Scientist: The target is 5-formyltetrahydrofolate cyclo-ligase from Evansella, and the binder is an 89-residue minibinder.

Target sequence: MNKKELRKLAKTKLDALSKEERLRRTEIIHQKLYQTKEWLNAKIIGITVSIGDELDTYKVIQKAWVEKKIVGVPRCLPLKKELVFYEINSFEDLEDSFYGLKEPKEKKEKVILPKNISFLLVPGVVFDQHGYRIGHGGGYYDRFLELYGSEIKATCSLCFHFQLMDNIPKEDHDIPVEKVITDTVIIK

Starting binder: NKKKKEEVEEFFELFEELMDVYEELIENGDDDDIEELMSELFDLGMAMFRLAKRNPDNPEIREKYKRVVALIEKAKKRNGGDGGPQRPQ

Computed backbone of the complex, before any changes:
Amino acid sequence: MNKKELRKLAKTKLDALSKEERLRRTEIIHQKLYQTKEWLNAKIIGITVSIGDELDTYKVIQKAWVEKKIVGVPRCLPLKKELVFYEINSFEDLEDSFYGLKEPKEKKEKVILPKNISFLLVPGVVFDQHGYRIGHGGGYYDRFLELYGSEIKATCSLCFHFQLMDNIPKEDHDIPVEKVITDTVIIK
Amino acid sequence: NKKKKEEVEEFFELFEELMDVYEELIENGDDDDIEELMSELFDLGMAMFRLAKRNPDNPEIREKYKRVVALIEKAKKRNGGDGGPQRPQ
């Protein structure tokens, strides 16, 4: 199956999930995340702010704050197709952006350099058992991992189990995440 | 001032010519071209969103932004809807 077919399949399965079942699976995924050594040891987390029907990250951000971790969230630089992570201390540090994104306000003193991110949560729509991903189509995380992946200590993605496929189309420069957590399994 | 206004209007005309080219590519390009074009449209849309936000009193900037969004939606429909690229990041 090509990328379009896989995204469509994942969307169909997501739409079939009741609100109650989505919440139940999300909680399982979150609890698995919090038990990993990468989460327990992380002092600085990089994480995307979820929108729409995406797997919730707001509760993960809140948990990180309760645990006294620094939370960095990305802002797009469209001219270079790059992400810059900014520390946020409350959801009021976010602003509405293009296409419904929630992005951190641009404050130079809040920039988090990639080398200081101890644990990066990378979003996607479809994943395989080797940690390769199909994203939402902008290419921003692919660029970020290409530029800074070697500096990031640990990478992980969260998804519902039906977003985990046997094989996905790959390109030579695609960089997999090290860990994928679903409501059923943890893939290394 | 009049010279600067004429330069801005010329820039907007070049912008509209570029959008016409993108629209033609959406209608007539192959599937691989459409996916790469959507990535470019998302970047342009983000840049125009921020430009419009910084220039709230300029309705023409807002109109240009609306056109980019319309092209993104047209490209999404051409590229298989839910199966194509859905958002910037």

What is the site like?

Colleague: It spans the target's basic K4, R7 and K11, a patch around C76, P78, F98 and Y99, and the loop from H136 to G139. The binder meets it with its second and third helices and its tail. All structures and binding outcomes here are computed, and none is measured.

Scientist: What happens to the binder with D82E/G84W/R87L?

Colleague: A predicted loss. In the tail, R87 forms a salt bridge with target E54 and lies against I51, L101 and H136, whereas leucine finds no lasting partner. W84 reaches target F98 and Y99, E82 stays against K11, and the binder shifts. Losing the arginine may matter, but this mutant doesn't isolate it.

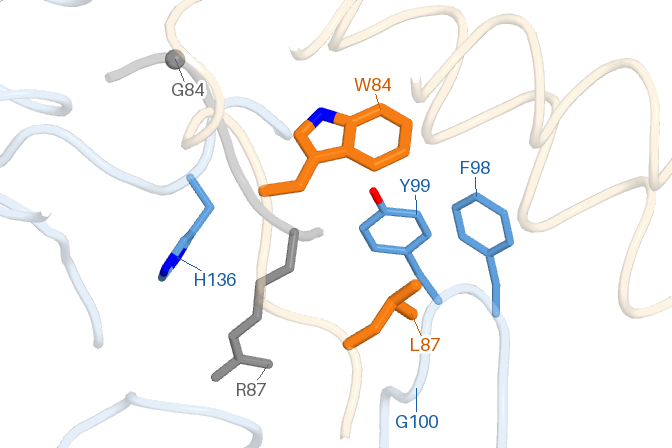
R87L and G84W near target F98, Y99 and H136, with the old binder overlaid on the new pose, old side chains gray, new ones orange and target residues blue. Each close-up shows one of several predicted models, with close polar atoms joined by dashes; the description keeps to bonds found in a majority of the models.

Scientist: And F49Y, in the second helix?

Colleague: The prediction is essentially unchanged. Tyrosine keeps the ring against target S97 and F98, and adds a hydrogen bond to the D96 backbone without evident benefit.

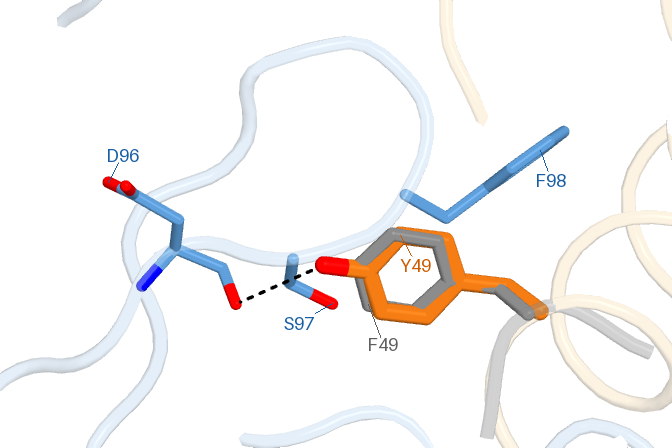
F49Y beside target D96, S97 and F98.

Scientist: What about F42E/E73A/R87I?

Colleague: That brings a large predicted loss. E42 puts a charge against target F98 and Y99, probably a poor setting for it. A73 gives up a hydrogen bond to Y99, and I87 keeps only L101 of the arginine's partners. Any of these could contribute.

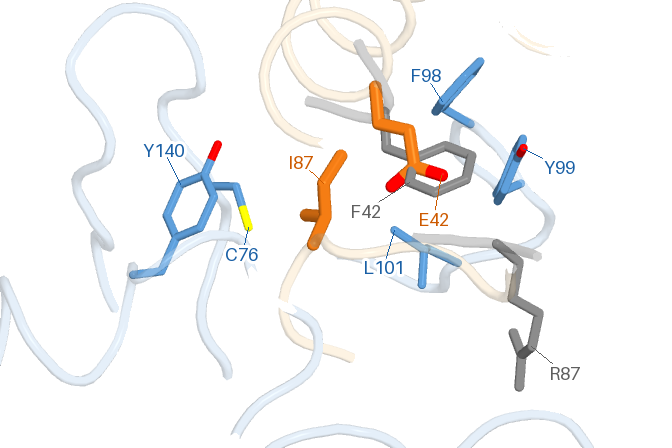
R87I and F42E near target F98, Y99 and L101, with the old binder overlaid on the new pose.

Scientist: Does D31E change anything?

Colleague: Predicted binding holds level. Either acid in this second-helix position forms a salt bridge with target K4, so the extra length seems unimportant.

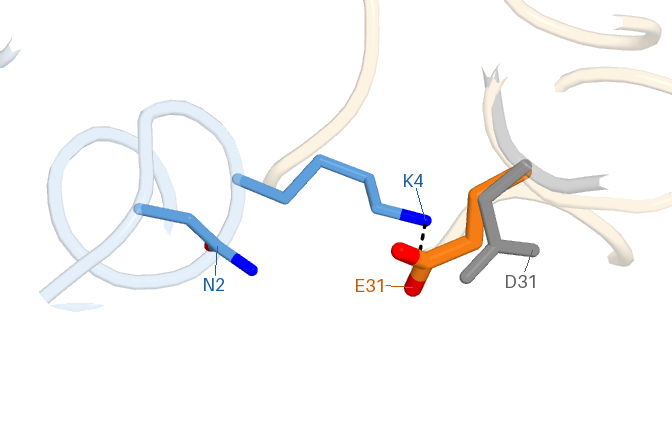
D31E near target N2 and K4.

Scientist: How does D43A/I72K/K76Y fare?

Colleague: It comes out as a predicted loss. Alanine still touches target P78 but cannot make D43's salt bridge to K81 or hydrogen bond to Y140. In the third helix, K72 loses isoleucine's contact with target F98, and Y76 drops the hydrogen bond to Y99. Binder E40 picks up K81, apparently without making up the difference.

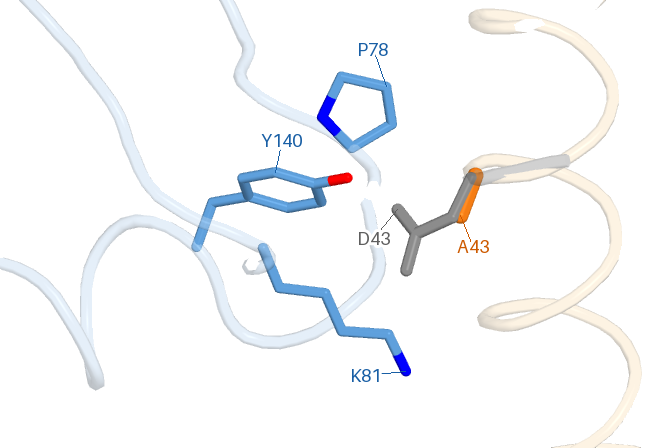
D43A with target P78, K81 and Y140.

Scientist: And M46W/F49V/Q89S?

Colleague: The predicted loss is large. In the second helix, bulky W46 trades target F98 for L101, while V49 offers S97 and F98 less surface. At the tail's tip, glutamine nestles against target C76, L101 and Y140, but serine only grazes its surroundings. A poorer fit at several places is plausible.

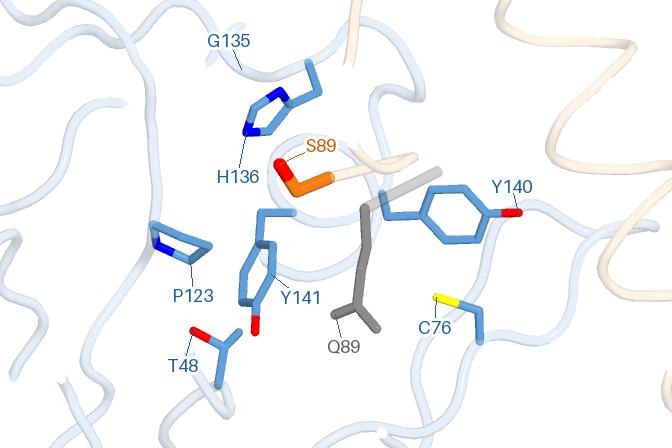
Q89S among target C76, H136 and Y140.

Scientist: What does E35R/A47Q/I72L do?

Colleague: There is no appreciable predicted change. R35 replaces a salt bridge to target R7 with a like charge, Q47 reaches P78 and L79, and L72 preserves the nonpolar contact with F98 and Y99. Either the bridge is dispensable or new contacts offset its loss.

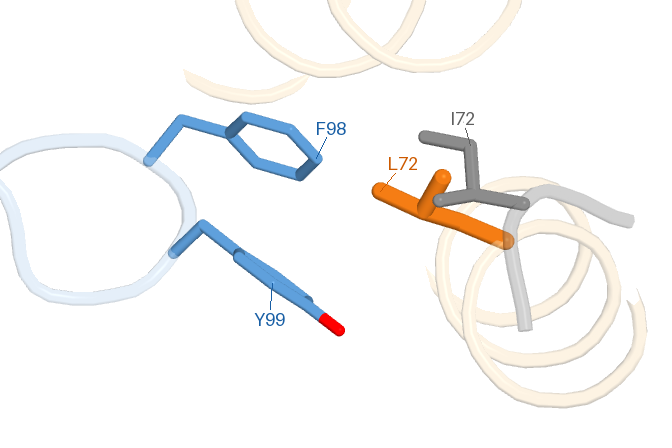
I72L against target F98 and Y99.

Scientist: What about M46H alone?

Colleague: It gives a predicted gain. Histidine keeps methionine's contacts with target C76, P78 and F98, and adds hydrogen bonds to S97 and E103. A compact polar ring seems to suit a spot with both nonpolar and polar neighbours. This mutant replaces the starting design as the reference.

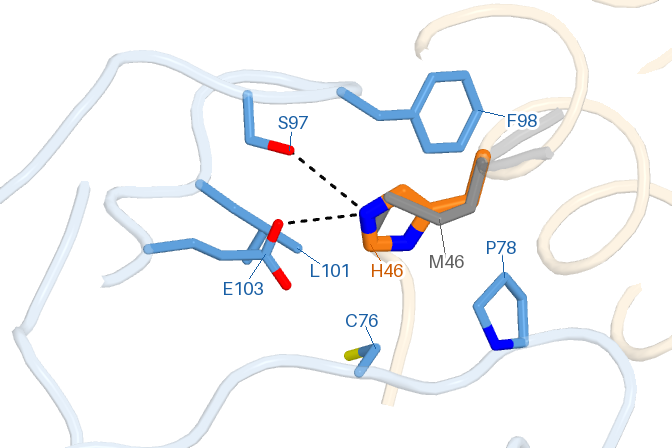
M46H among target C76, P78, S97, F98 and E103.

Scientist: On that reference, how is F49M/I72M/Q86P?

Colleague: A large loss is predicted. Both methionines keep their predecessors' partners around target F98. Proline, which restricts the tail's backbone, loses Q86's hydrogen bond to target H136 and moves against Y99. Binder K53 also loses its salt bridge to target E95. The contacts don't single out a cause.

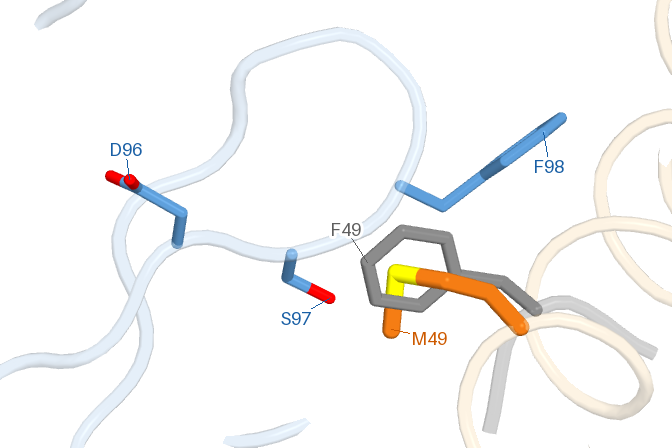
F49M beside target D96, S97 and F98.

Scientist: And D31E, now with H46 present?

Colleague: Again the prediction hardly moves. Here D31 only brushes target K4, and glutamate restores the salt bridge and adds a backbone hydrogen bond. This contact appears to count for little.

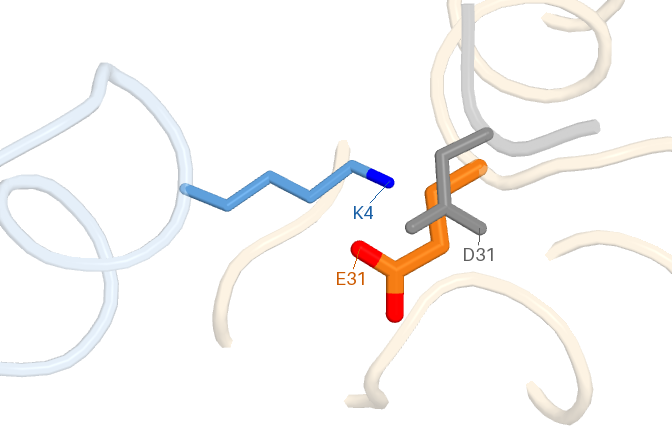
D31E next to target K4.

Scientist: What comes of H46M/R50W/Q89I?

Colleague: Predicted binding stays about even. Methionine gives up histidine's hydrogen bonds. In the second helix, W50 loses arginine's salt bridge to target E103, but lies against R75 without charge repulsion. I89 keeps target C76 and Y140 and adds L101. Since M46H helps alone, the other mutations may together compensate for its reversal.

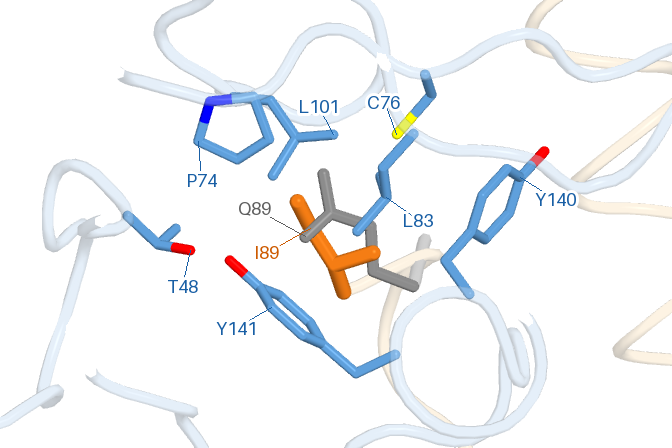
Q89I among target C76, L101 and Y140.

Scientist: And Q86L by itself?

Colleague: It is neutral in the prediction. Leucine adds contact with target R7 and V125 and retains a backbone hydrogen bond to H136, so the glutamine side chain seems replaceable.

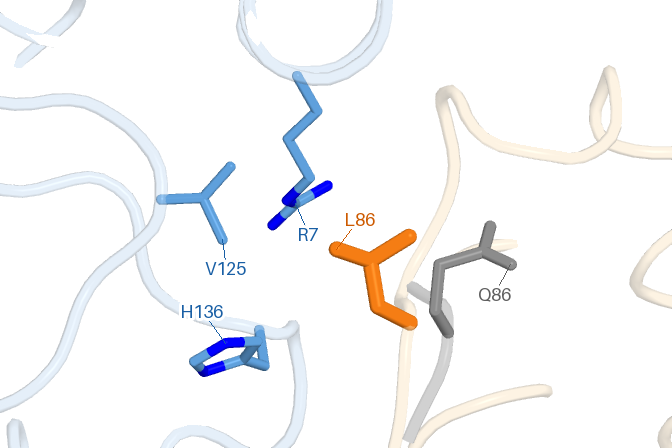
Q86L with target R7, V125 and H136.

Scientist: How about H46S/D82I/R87G?

Colleague: The result is a large predicted loss. Serine loses target C76 and the hydrogen bonds to S97 and E103. Glycine removes the salt bridge to E54 and the contacts with I51 and H136, while I82 stays against K11. The binder shifts, perhaps because two well-connected side chains shrink at once.

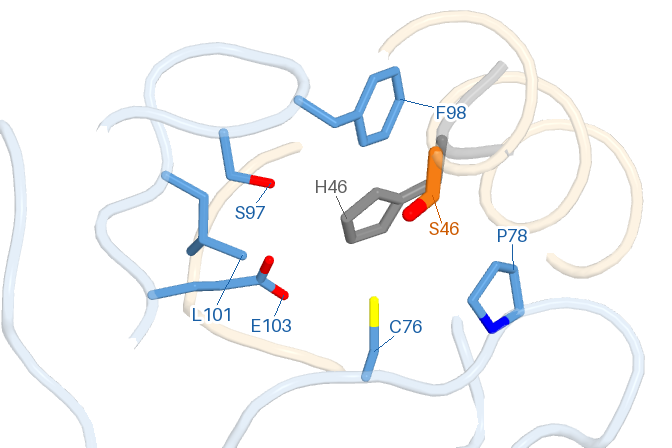
H46S near target C76, P78, S97, F98 and E103.

Scientist: What happens with F12L/R50Y/P59E?

Colleague: A predicted gain, making this the new reference. Like arginine, Y50 hydrogen-bonds to the target's C76 backbone and engages E103, now through a hydrogen bond, though H46 loses its own bond to E103. The tyrosine also reaches P78 and lies against R75 without a repelling charge. That is a likely explanation, but L12 and E59, in the first and third helices, could act indirectly despite having no lasting target contact.

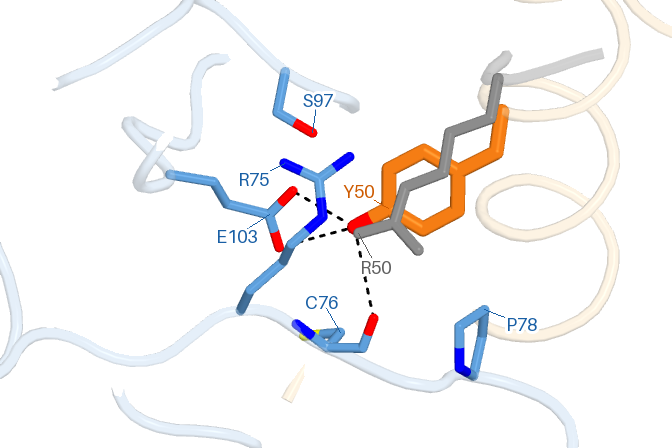
R50Y with target R75, C76, P78 and E103.

Scientist: And E35Q/G45L/A47I?

Colleague: That one shows a large predicted loss. Q35 drops the salt bridge to target R7, although the earlier R35 mutant tolerates losing it. L45 adds bulk against target F98, and I47 against P78 and L79. The binder shifts, and its S39 and D43 lose hydrogen bonds to target K81 and Y140, respectively. Crowding along the second helix is a reasonable guess.

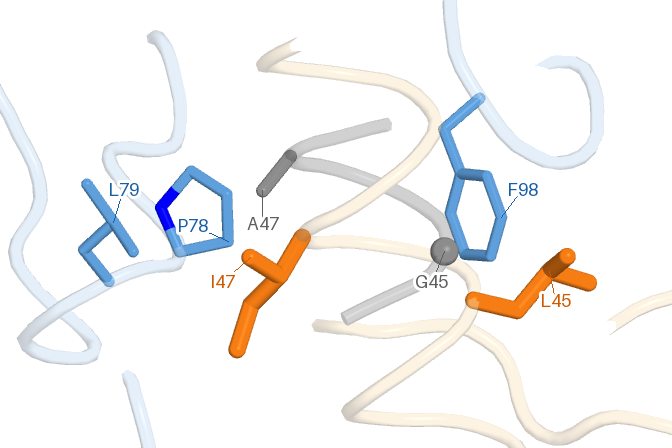
A47I and G45L against target P78, L79 and F98.

Scientist: Which design is best overall?

Colleague: The one carrying F12L/M46H/R50Y/P59E, a large predicted gain over the start, with a confidently modelled interface.

Final binder: NKKKKEEVEEFLELFEELMDVYEELIENGDDDDIEELMSELFDLGHAMFYLAKRNPDNEEIREKYKRVVALIEKAKKRNGGDGGPQRPQ

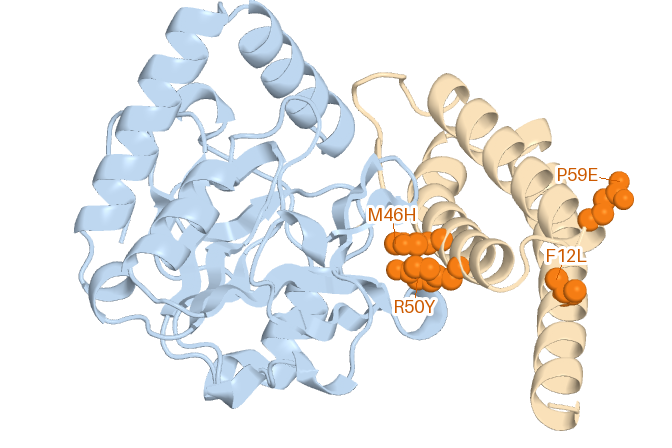
The final complex, with the target pale blue, the binder pale orange and side chains that differ from the start as orange spheres.

Scientist: So what does this target want from a binder?

Colleague: The predictions favor a helix over target C76, P78 and F98, with histidine at binder position 46 to combine close fit with hydrogen bonding. That is the only gain traced to a single mutation. They also appear to favor an uncharged aromatic at 50, beside target R75.

The best design surrounds target F98 and Y99 with aromatics at 42, 49 and 65 and a branched nonpolar residue at 72. Its D43 pairs with target K81 and Y140, while the tail sets R87 against target E54 and P88 against F98, Y99 and L101. Binder positions 31 and 86 allow some variation.

The things to avoid are less certain, because they come from combined mutations: replacing R87, stripping the acid from 43, putting charge at 42 or 72, using serine or tryptophan at 46, losing the ring at 49, placing proline at 86 or serine at 89, and enlarging 45 and 47 together. Extra contacts alone do not reliably bring a predicted gain.